Q: What surface of the target does the binder cover?

A: A mostly helical patch, bordered by a short strand and loops, on a thioredoxin family protein from Acidobacteriaceae. The binder is a nanobody. The structures are computed, and so is every verdict on them, with no measured affinity behind any of it.

Q: These are the sequences, each numbered sequentially, with no antibody scheme.

Target: MKSISTLLLLGLLAGPGISQTTDRGTPSADKILKDAEASARDQNKNVLLTISASWCGPCHLLQNFLADPAIRPIFDRYFVKVTMIHGEHPDDSRHQDTPGAGDLLDSLHDTGTSLPLMIMLNSSGKVIADSIHPVYGRRDVRANIGYPSSPVGMAWFMVMLSRAAPSLTSNEEATIQKWLHQHSGNEQLESSSTQ

Starting nanobody: QVQLVESGGGLVQAGGSLRLSCTASGRTDSIVMMAWFRQAPGKEREFLATVVFLGGSKYYMDSVKGRFTISRDKGKNTVYLQMDSLKPEDTAVYYCTATGLRPDEGPYWGQGTQVTVSS

Modelled complex:
Amino acid sequence: MKSISTLLLLGLLAGPGISQTTDRGTPSADKILKDAEASARDQNKNVLLTISASWCGPCHLLQNFLADPAIRPIFDRYFVKVTMIHGEHPDDSRHQDTPGAGDLLDSLHDTGTSLPLMIMLNSSGKVIADSIHPVYGRRDVRANIGYPSSPVGMAWFMVMLSRAAPSLTSNEEATIQKWLHQHSGNEQLESSSTQ
Amino acid sequence: QVQLVESGGGLVQAGGSLRLSCTASGRTDSIVMMAWFRQAPGKEREFLATVVFLGGSKYYMDSVKGRFTISRDKGKNTVYLQMDSLKPEDTAVYYCTATGLRPDEGPYWGQGTQVTVSS
């Protein structure tokens, strides 16, 4: 008989907060975040956590933004970037949530928000900014800026960067704003080089 | 710890202009963004314009772009809203808000100033 067996007992060792991989090769939300925090600590960076889903169009726009050759080096300088999947349709066997992502979002008080959700954490796991605009209630559909495409969304995104990337240079900021303006449909965004 | 005081509201005829001011006092060195919102009777508060202090970038809602201009006087801790080509639909209480560098710093709100545009 196989040795067994005893693997079933590992379930008993699963008190709350076990962050082992729950299926073959799919790391849990806790493991993803802890690894990112350790890497951020080693590099003196913060963590940019993005919550995404395969069906989410604005999530793909955010992914394109962060991957763009003009943008990626800027964010890599200040962030360890990770993505978690949450909100896949239960009937879609080809796309599955990151194990434990819902519980992680509960613990960060970010449940019930639309996608994409951006959360910026320091290397100790403390939330220092997120994409929830504070002038709206957290249950207001306008509160999550998502992919920063509206005027209020782009402005809040720059506040998030002021908090989580305080060393961002004026040139890097301008590069980010120009890119978002060109890819948001907000063609009337006014540049403000004066003050 | 931050107090905001709006001024400059009043009664104006359609096509006219007003300049609103919002002066911040208290612990102002941590402010990273100031914005204008308005609330018309029976409507929800709506965003109008903002200036982000990092880089000085300005953003406007489409309904006011080209008519309203936000500006900042850093030396006086004051943000202005120049409102031109005013319409009766612009009648509202106008609010200033500020957000600080740390998550627990704001949003701070002023008490508002009334703008009335007569036809």
């Amino acid at each position: 008989m196989k040795s067994i067996s005893t693997l079933l007992l590992l379930g008993l060792l699963a008190g709350p907060g076990i962050s082992q991989t729950t299926d073959r090769g799919t790391p849990s939300a806790d493991k993803i975040l802890k690894d990112a925090e350790a890497s951020a600590r080693d590099q003196n960076k913060n963590v940019l956590l993005t919550i995404s889903a395969s069906w989410c169009g604005p999530c793909h726009l955010l992914q394109n933004f962060l991957a763009d050759p003009a943008i990626r080096p800027i964010f890599d300088r200040y962030f360890v970037k990770v993505t978690m999947i949450h909100g896949e349709h239960p009937d879609d066997s080809r796309h599955q949530d990151t194990p434990g992502a819902g519980d992680l979002l509960d613990s960060l008080h970010d449940t019930g928000t639309s996608l994409p959700l951006m959360i910026m954490l320091n290397s100790s796991g403390k939330v220092i900014a997120d994409s929830i605009h504070p002038v709206y209630g957290r249950r207001d559909v306008r509160a999550n800026i998502g992919y920063p495409s509206s005027p209020v969304g782009m402005a809040w995104f720059m506040v998030m960067l002021s908090r989580a990337a305080p060393s961002l240079t004026s040139n890097e900021e301008a590069t980010i704003q120009k890119w978002l303006h060109q890819h948001s449909g907000n063609e009337q965004l006014e540049s403000s080089s004066t003050q | 710890q931050v107090q905001l005081v709006e001024s400059g509201g009043g009664l104006v005829q359609a096509g006219g202009s007003l300049r609103l001011s919002c002066t911040a006092s208290g612990r102002t060195d941590s402010i990273v963004m100031m914005a204008w919102f308005r609330q018309a009777p029976g409507k929800e508060r709506e965003f109008l314009a903002t200036v982000v202090f990092l880089g000085g970038s300005k953003y406007y809602m489409d309904s006011v772009k080209g008519r309203f201009t936000i500006s900042r006087d850093k030396g006086k801790n004051t943000v202005y809203l120049q409102m031109d080509s005013l319409k009766p639909e612009d009648t509202a209480v106008y609010y200033c808000t500020a957000t600080g560098l740390r998550p627990d710093e704001g949003p701070y709100w002023g008490q508002g100033t009334q703008v009335t545009v007569s036809s």

How do they meet?

A: The binder's CDR2 lies against the target's Pro151 to Ser162 and reaches Glu173 and Gln177. CDR3 meets the target's Ile128, Trp156 and Arg163, while framework aromatics cover Val135, Pro151 and Val152. Each new design is compared with the baseline, the best one so far.

Q: What does glycine 56 to aspartate do, in CDR2?

A: The predicted effect is positive, and the mutation is kept. Gly56 has no steady contact, and Asp56 only grazes the target's Ser191. The binder's Leu54 also leaves Ser162, and its Gly55 loses a backbone hydrogen bond to Glu173, so the contacts don't explain the gain.

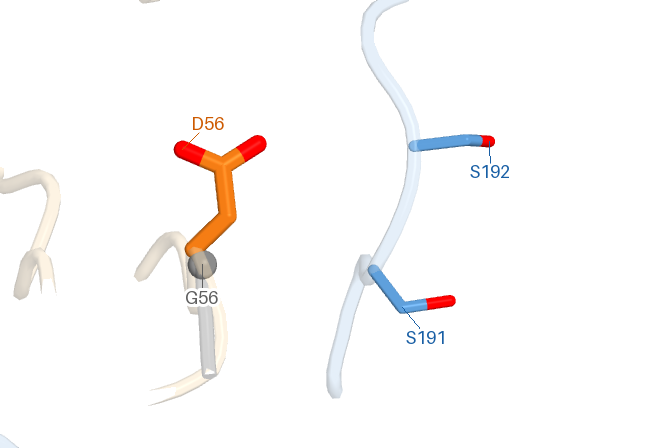
Glycine 56 to aspartate near the target's Ser191 and Ser192, with the old residue gray, the new one orange and the target's residues blue. Throughout, dashed lines are the polar contacts of just the one model drawn; only those that persist from model to model count as bonds in the text.

Q: What about valine 52 to leucine and serine 57 to alanine in CDR2, with arginine 102 to isoleucine in CDR3?

A: The predicted effect is neutral, so the baseline stays. Leu52 keeps the target's Ala155 and Met158 but loses Val159. Ala57 lacks the hydroxyl that bonds to Glu173 and Gln177, and position 102 only brushes Arg163 either way. A new backbone hydrogen bond from the binder's Glu105 to Arg163 may offset the losses.

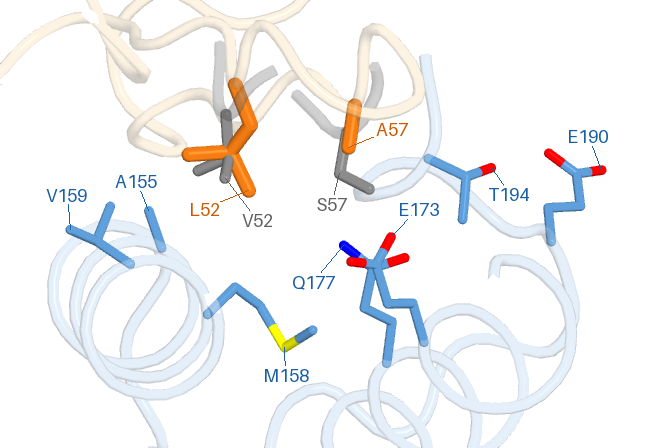
Valine 52 to leucine and serine 57 to alanine, with the target's Ala155, Met158, Val159, Glu173 and Gln177.

Q: And glycine 100 to serine, arginine 102 to leucine and proline 107 to threonine, all in CDR3?

A: This design is far less likely to bind, by the model, which cannot place it reliably. In the baseline, Gly100 makes a backbone hydrogen bond to the target's Arg163, Arg102 skims that residue, and Pro107 rests against Pro134 and Val135. Replacing a glycine and a proline could reshape the loop, but no single mutation can be blamed.

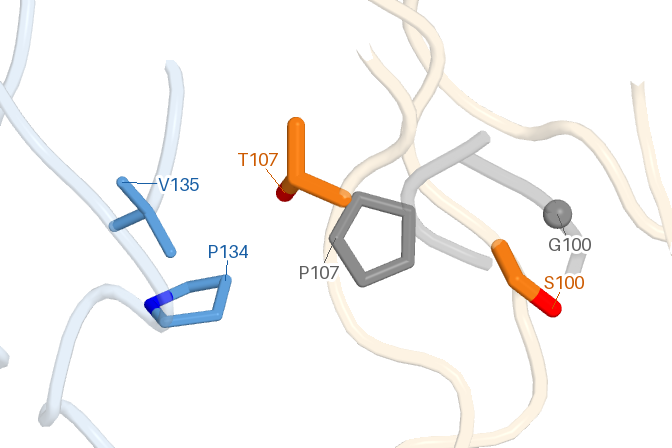
Proline 107 to threonine and glycine 100 to serine, with the target's Pro134 and Val135.

Q: How does proline 103 to tyrosine fare, in CDR3?

A: It is predicted to stabilize the complex and joins the baseline. Pro103 touches only the target's Ile128, whereas Tyr103 spreads across Val127, Ile128 and Ala129 and hydrogen-bonds to Asp130. A broad ring with a polar tip probably suits this strand, where nonpolar residues adjoin an acidic one.

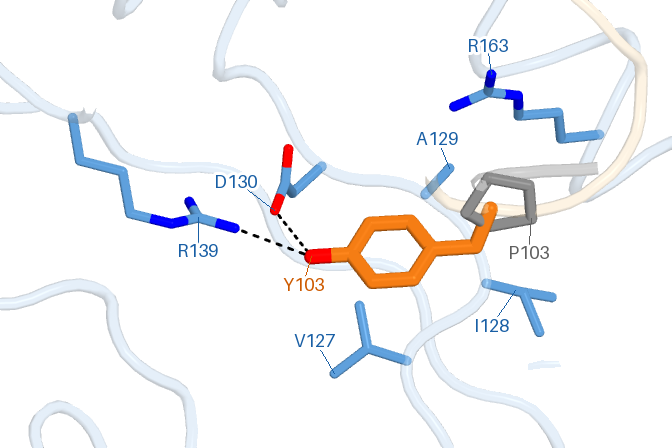
Proline 103 to tyrosine beside the target's Val127, Ile128, Ala129 and Asp130.

Q: Take threonine 50 to isoleucine, serine 57 to glutamine and tyrosine 59 to leucine, in CDR2.

A: Together they come out far behind in the prediction, with no dependable arrangement of the complex. Thr50 has little contact with the target's Ala155, but Ser57 hydrogen-bonds to Glu173 and Gln177, and Tyr59 covers Pro151, Met154, Ala155 and His181. Lengthening the serine while removing the ring may disrupt both polar and nonpolar contacts.

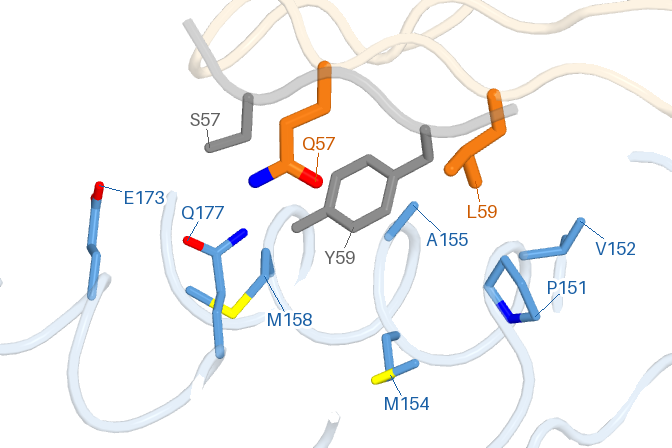
Tyrosine 59 to leucine and serine 57 to glutamine, with the target's Pro151, Met154, Ala155, Glu173 and Gln177.

Q: What happens with valine 32 to tryptophan in CDR1, plus leucine 101 to lysine and tyrosine 103 to glutamate in CDR3?

A: The predicted effect is strongly negative, and the binder's position becomes uncertain. Val32 sits against the target's Ser162, where tryptophan may be too bulky. Leu101 lies along Arg163 and bonds to it through the backbone, and Tyr103 reaches Asp130, so both replacements could bring like charges together. Their shares of the loss can't be separated.

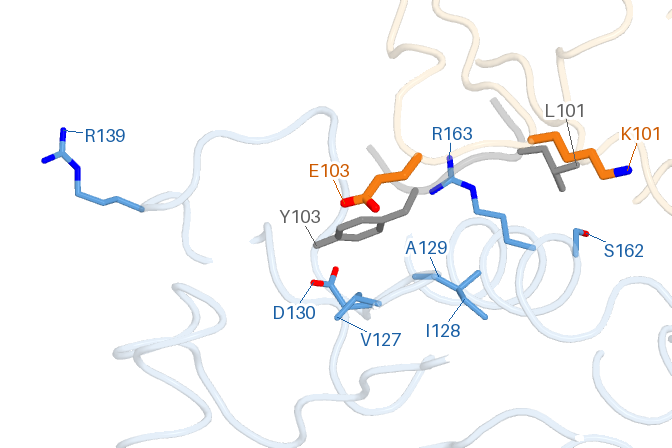
Tyrosine 103 to glutamate and leucine 101 to lysine, with the target's Val127 to Asp130, Ser162 and Arg163.

Q: And methionine 33 to alanine in CDR1, with glycine 100 to threonine and leucine 101 to proline?

A: They are predicted to destabilize the complex severely, leaving no trustworthy structure. Met33 contacts the target's Trp156 and Val159, which alanine is probably too short to reach. Gly100 and Leu101 both offer backbone hydrogen bonds to Arg163, and a branched residue followed by a rigid one could distort that stretch.

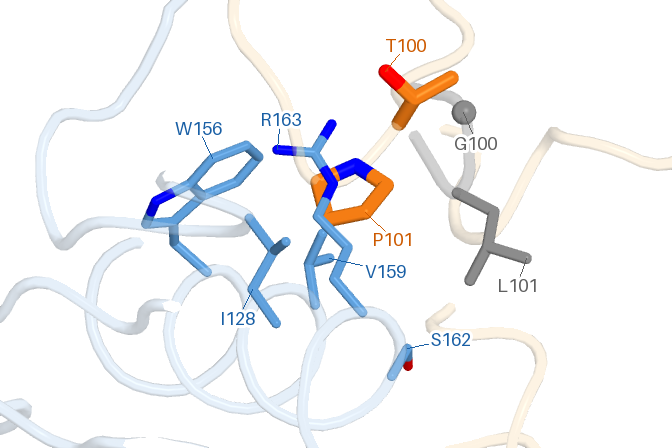
Leucine 101 to proline and glycine 100 to threonine, laid onto the baseline's pose, with the target's Trp156, Val159 and Arg163.

Q: What does leucine 54 to tyrosine do, in CDR2?

A: It makes the nanobody much less likely to bind, by the model. Leu54 leans against the target's Glu173, but with tyrosine no convincing fit emerges. The rigid ring may be too large for the space beside that helix.

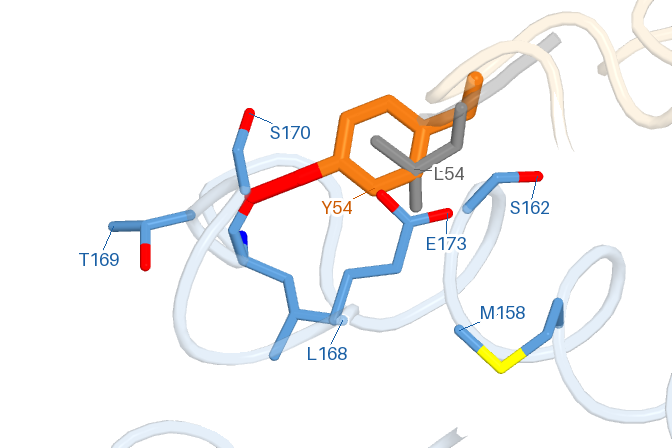
Leucine 54 to tyrosine near the target's Met158, Ser162, Leu168 and Glu173.

Q: How about threonine 99 to glutamate, in CDR3?

A: It comes out level in the prediction and is not kept. Like threonine, Glu99 touches the target's Trp156, and it adds Pro134 and a salt bridge with Arg163. The binder's Tyr103 also settles against Asp130, but its Arg102 loses a backbone hydrogen bond it has to Arg163 in this baseline. The changes may cancel.

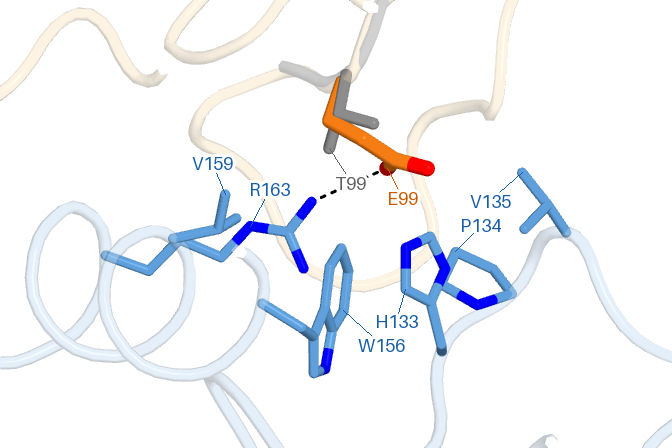
Threonine 99 to glutamate, with the target's Pro134, Trp156 and Arg163.

Q: What comes of glycine 55 to serine in CDR2, with glycine 100 to aspartate and aspartate 104 to serine in CDR3?

A: The design falls far behind in the prediction, and its placement is unreliable. Gly55 and Asp104 make only glancing contact with the target's Glu173 and Arg163 respectively. Gly100 has the backbone bond to Arg163, making it a plausible source of the loss, though this design doesn't isolate it.

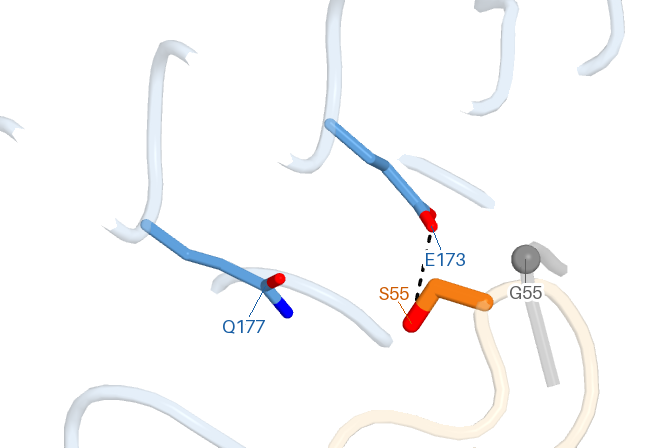
Glycine 55 to serine near the target's Glu173 and Gln177.

Q: And leucine 54 to lysine?

A: By the model, it is about as likely to bind, so leucine stays. Lys54 still lies against the target's Glu173, adding a salt bridge to it and hydrogen bonds to the backbone of Pro166 and Leu168. However, the binder's Val32 leaves Ser162, and its Ser57 loses the bond to Glu173. A flexible chain seems to fit where tyrosine's ring does not, without a net gain.

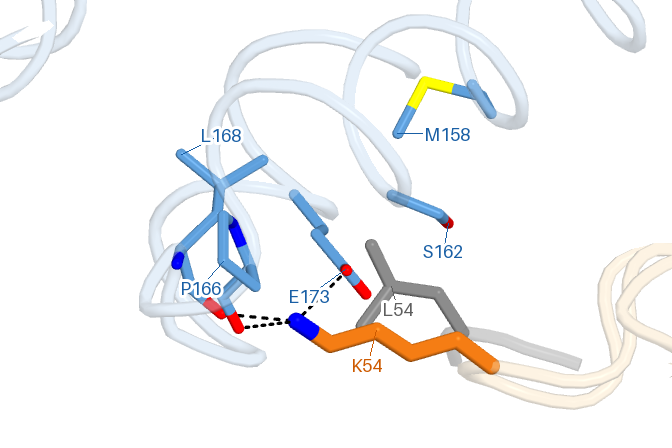
Leucine 54 to lysine, with the target's Pro166, Leu168 and Glu173.

Q: What about threonine 99 to aspartate?

A: The predicted effect is negative. Asp99 keeps the contact with the target's Trp156, and the binder's Arg102 again loses its backbone bond to Arg163. One carbon shorter than glutamate, aspartate forms no salt bridge, so it probably brings charge to a nonpolar spot without compensation.

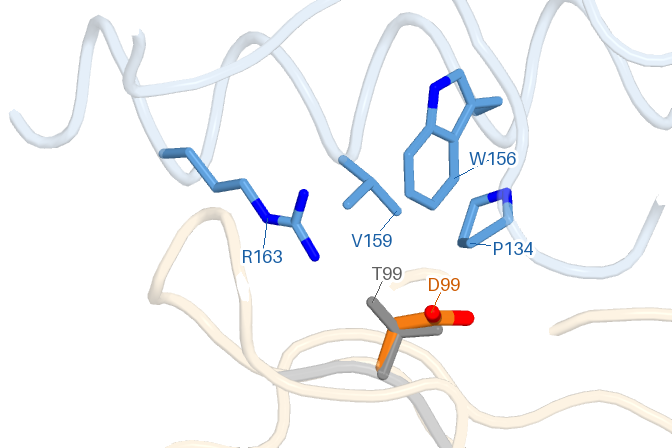
Threonine 99 to aspartate, with the target's Pro134, Trp156 and Arg163.

Q: How does tyrosine 59 to glutamine fare?

A: This mutation is predicted to destabilize the complex. Gln59 still meets the target's Pro151, Met154 and Ala155 but no longer reaches His181, and the binder's Ser57 loses its bond to Glu173. A slim polar chain likely covers this largely nonpolar patch less well than a ring.

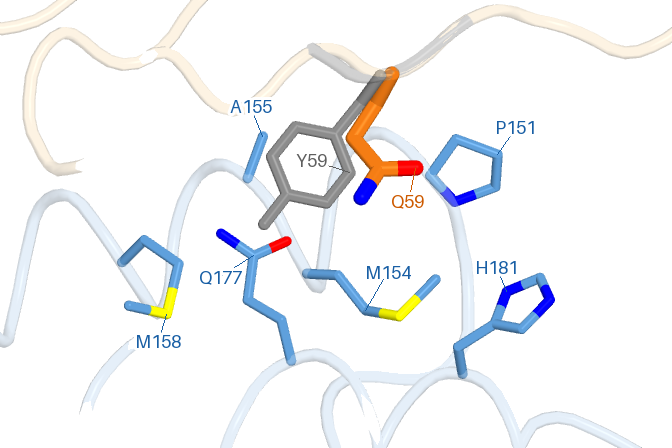
Tyrosine 59 to glutamine, with the target's Pro151, Met154, Ala155 and His181.

Q: What does leucine 101 to proline do alone?

A: The nanobody becomes far less likely to bind, by the model, and finds no well-defined position. Leu101 meets the target's Arg163 through both side chain and backbone. Proline shortens the side chain and constrains the backbone, which could spoil both contacts. This mutation would be enough to account for the loss in the earlier design containing it.

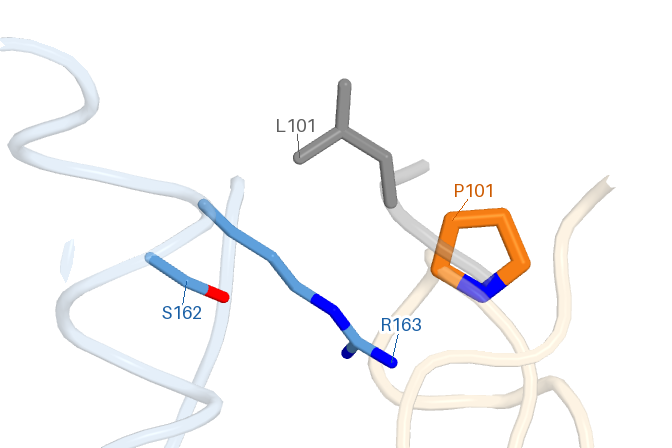
Leucine 101 to proline beside the target's Ser162 and Arg163.

Q: And glycine 100 to glutamine?

A: It comes out well behind in the prediction, a large loss. Gln100 keeps the backbone bond to the target's Arg163, while the binder's Arg102 loses its own. That hardly explains the size of the drop. Since every design replacing Gly100 fares much worse, the loop may need a backbone shape that glycine adopts most easily.

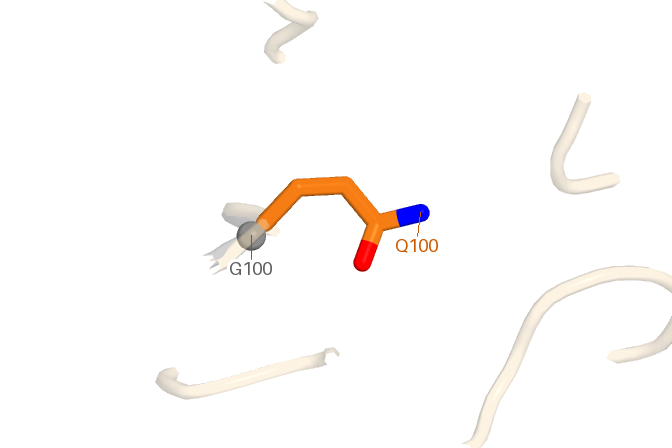
Glycine 100 to glutamine, with no target residue near enough to be drawn.

Q: What about leucine 54 to serine, threonine 99 to valine and arginine 102 to tyrosine?

A: The design comes out ahead in the prediction and becomes the baseline. Ser54 hydrogen-bonds to the target's Glu173, replacing leucine's nonpolar contact. Val99 meets Trp156 without threonine's hydroxyl, which may suit that ring. Tyr102 keeps the backbone bond to Arg163 while removing a positive charge nearby. The binder's Val32 loses Ser162, and its Ser57 loses Glu173. The credit belongs to the three mutations together.

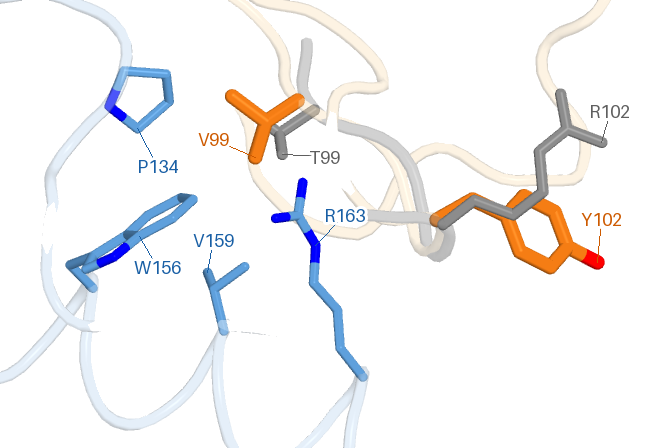
Threonine 99 to valine and arginine 102 to tyrosine, with the target's Pro134, Trp156, Val159 and Arg163.

Q: Which design is best overall?

A: That one, which carries Ser54, Asp56, Val99, Tyr102 and Tyr103. It is far more likely to bind than the start, by the model, and its predicted interface is confident.

Final nanobody: QVQLVESGGGLVQAGGSLRLSCTASGRTDSIVMMAWFRQAPGKEREFLATVVFSGDSKYYMDSVKGRFTISRDKGKNTVYLQMDSLKPEDTAVYYCTAVGLYYDEGPYWGQGTQVTVSS

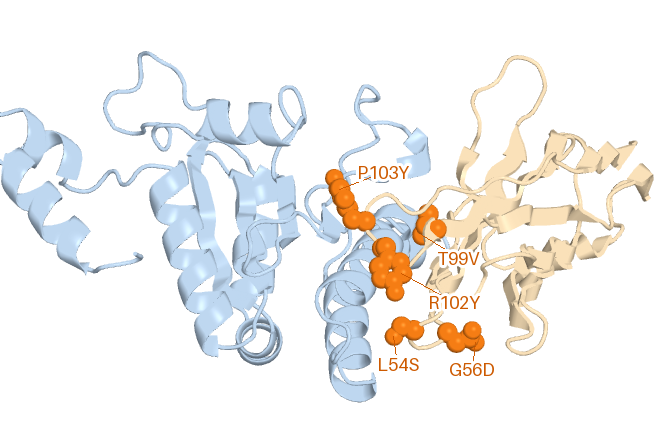
The final complex, with the target pale blue, the binder pale orange and the side chains that differ from the start as orange spheres.

Q: What does this target want from a binder?

A: The predictions favor a CDR3 whose backbone at positions 100 to 102 bonds to the target's Arg163, with glycine at 100 and leucine at 101. They favor tyrosine at 103 along the target's Val127 to Asp130, and at 59 over its Pro151, Met154, Ala155 and His181.

Nonpolar binder residues cover the rest: Met33, Val52 and Val99 on the helix bearing the target's Trp156 and Val159, and Phe37, Phe47, Pro107 and Trp109 around its Val135 and Pro151. The binder's Glu44 pairs with Arg142. Serines at 54 and 57 bond to Glu173 and Gln177, though neither is shown to be essential, and Asp56 is favored for unclear reasons.

The predictions argue against replacing the binder's Gly100, and against proline at 101, tyrosine at 54, glutamine at 59 and aspartate at 99. An added salt bridge at 54 or 99 brings no predicted gain when neighboring hydrogen bonds are lost with it.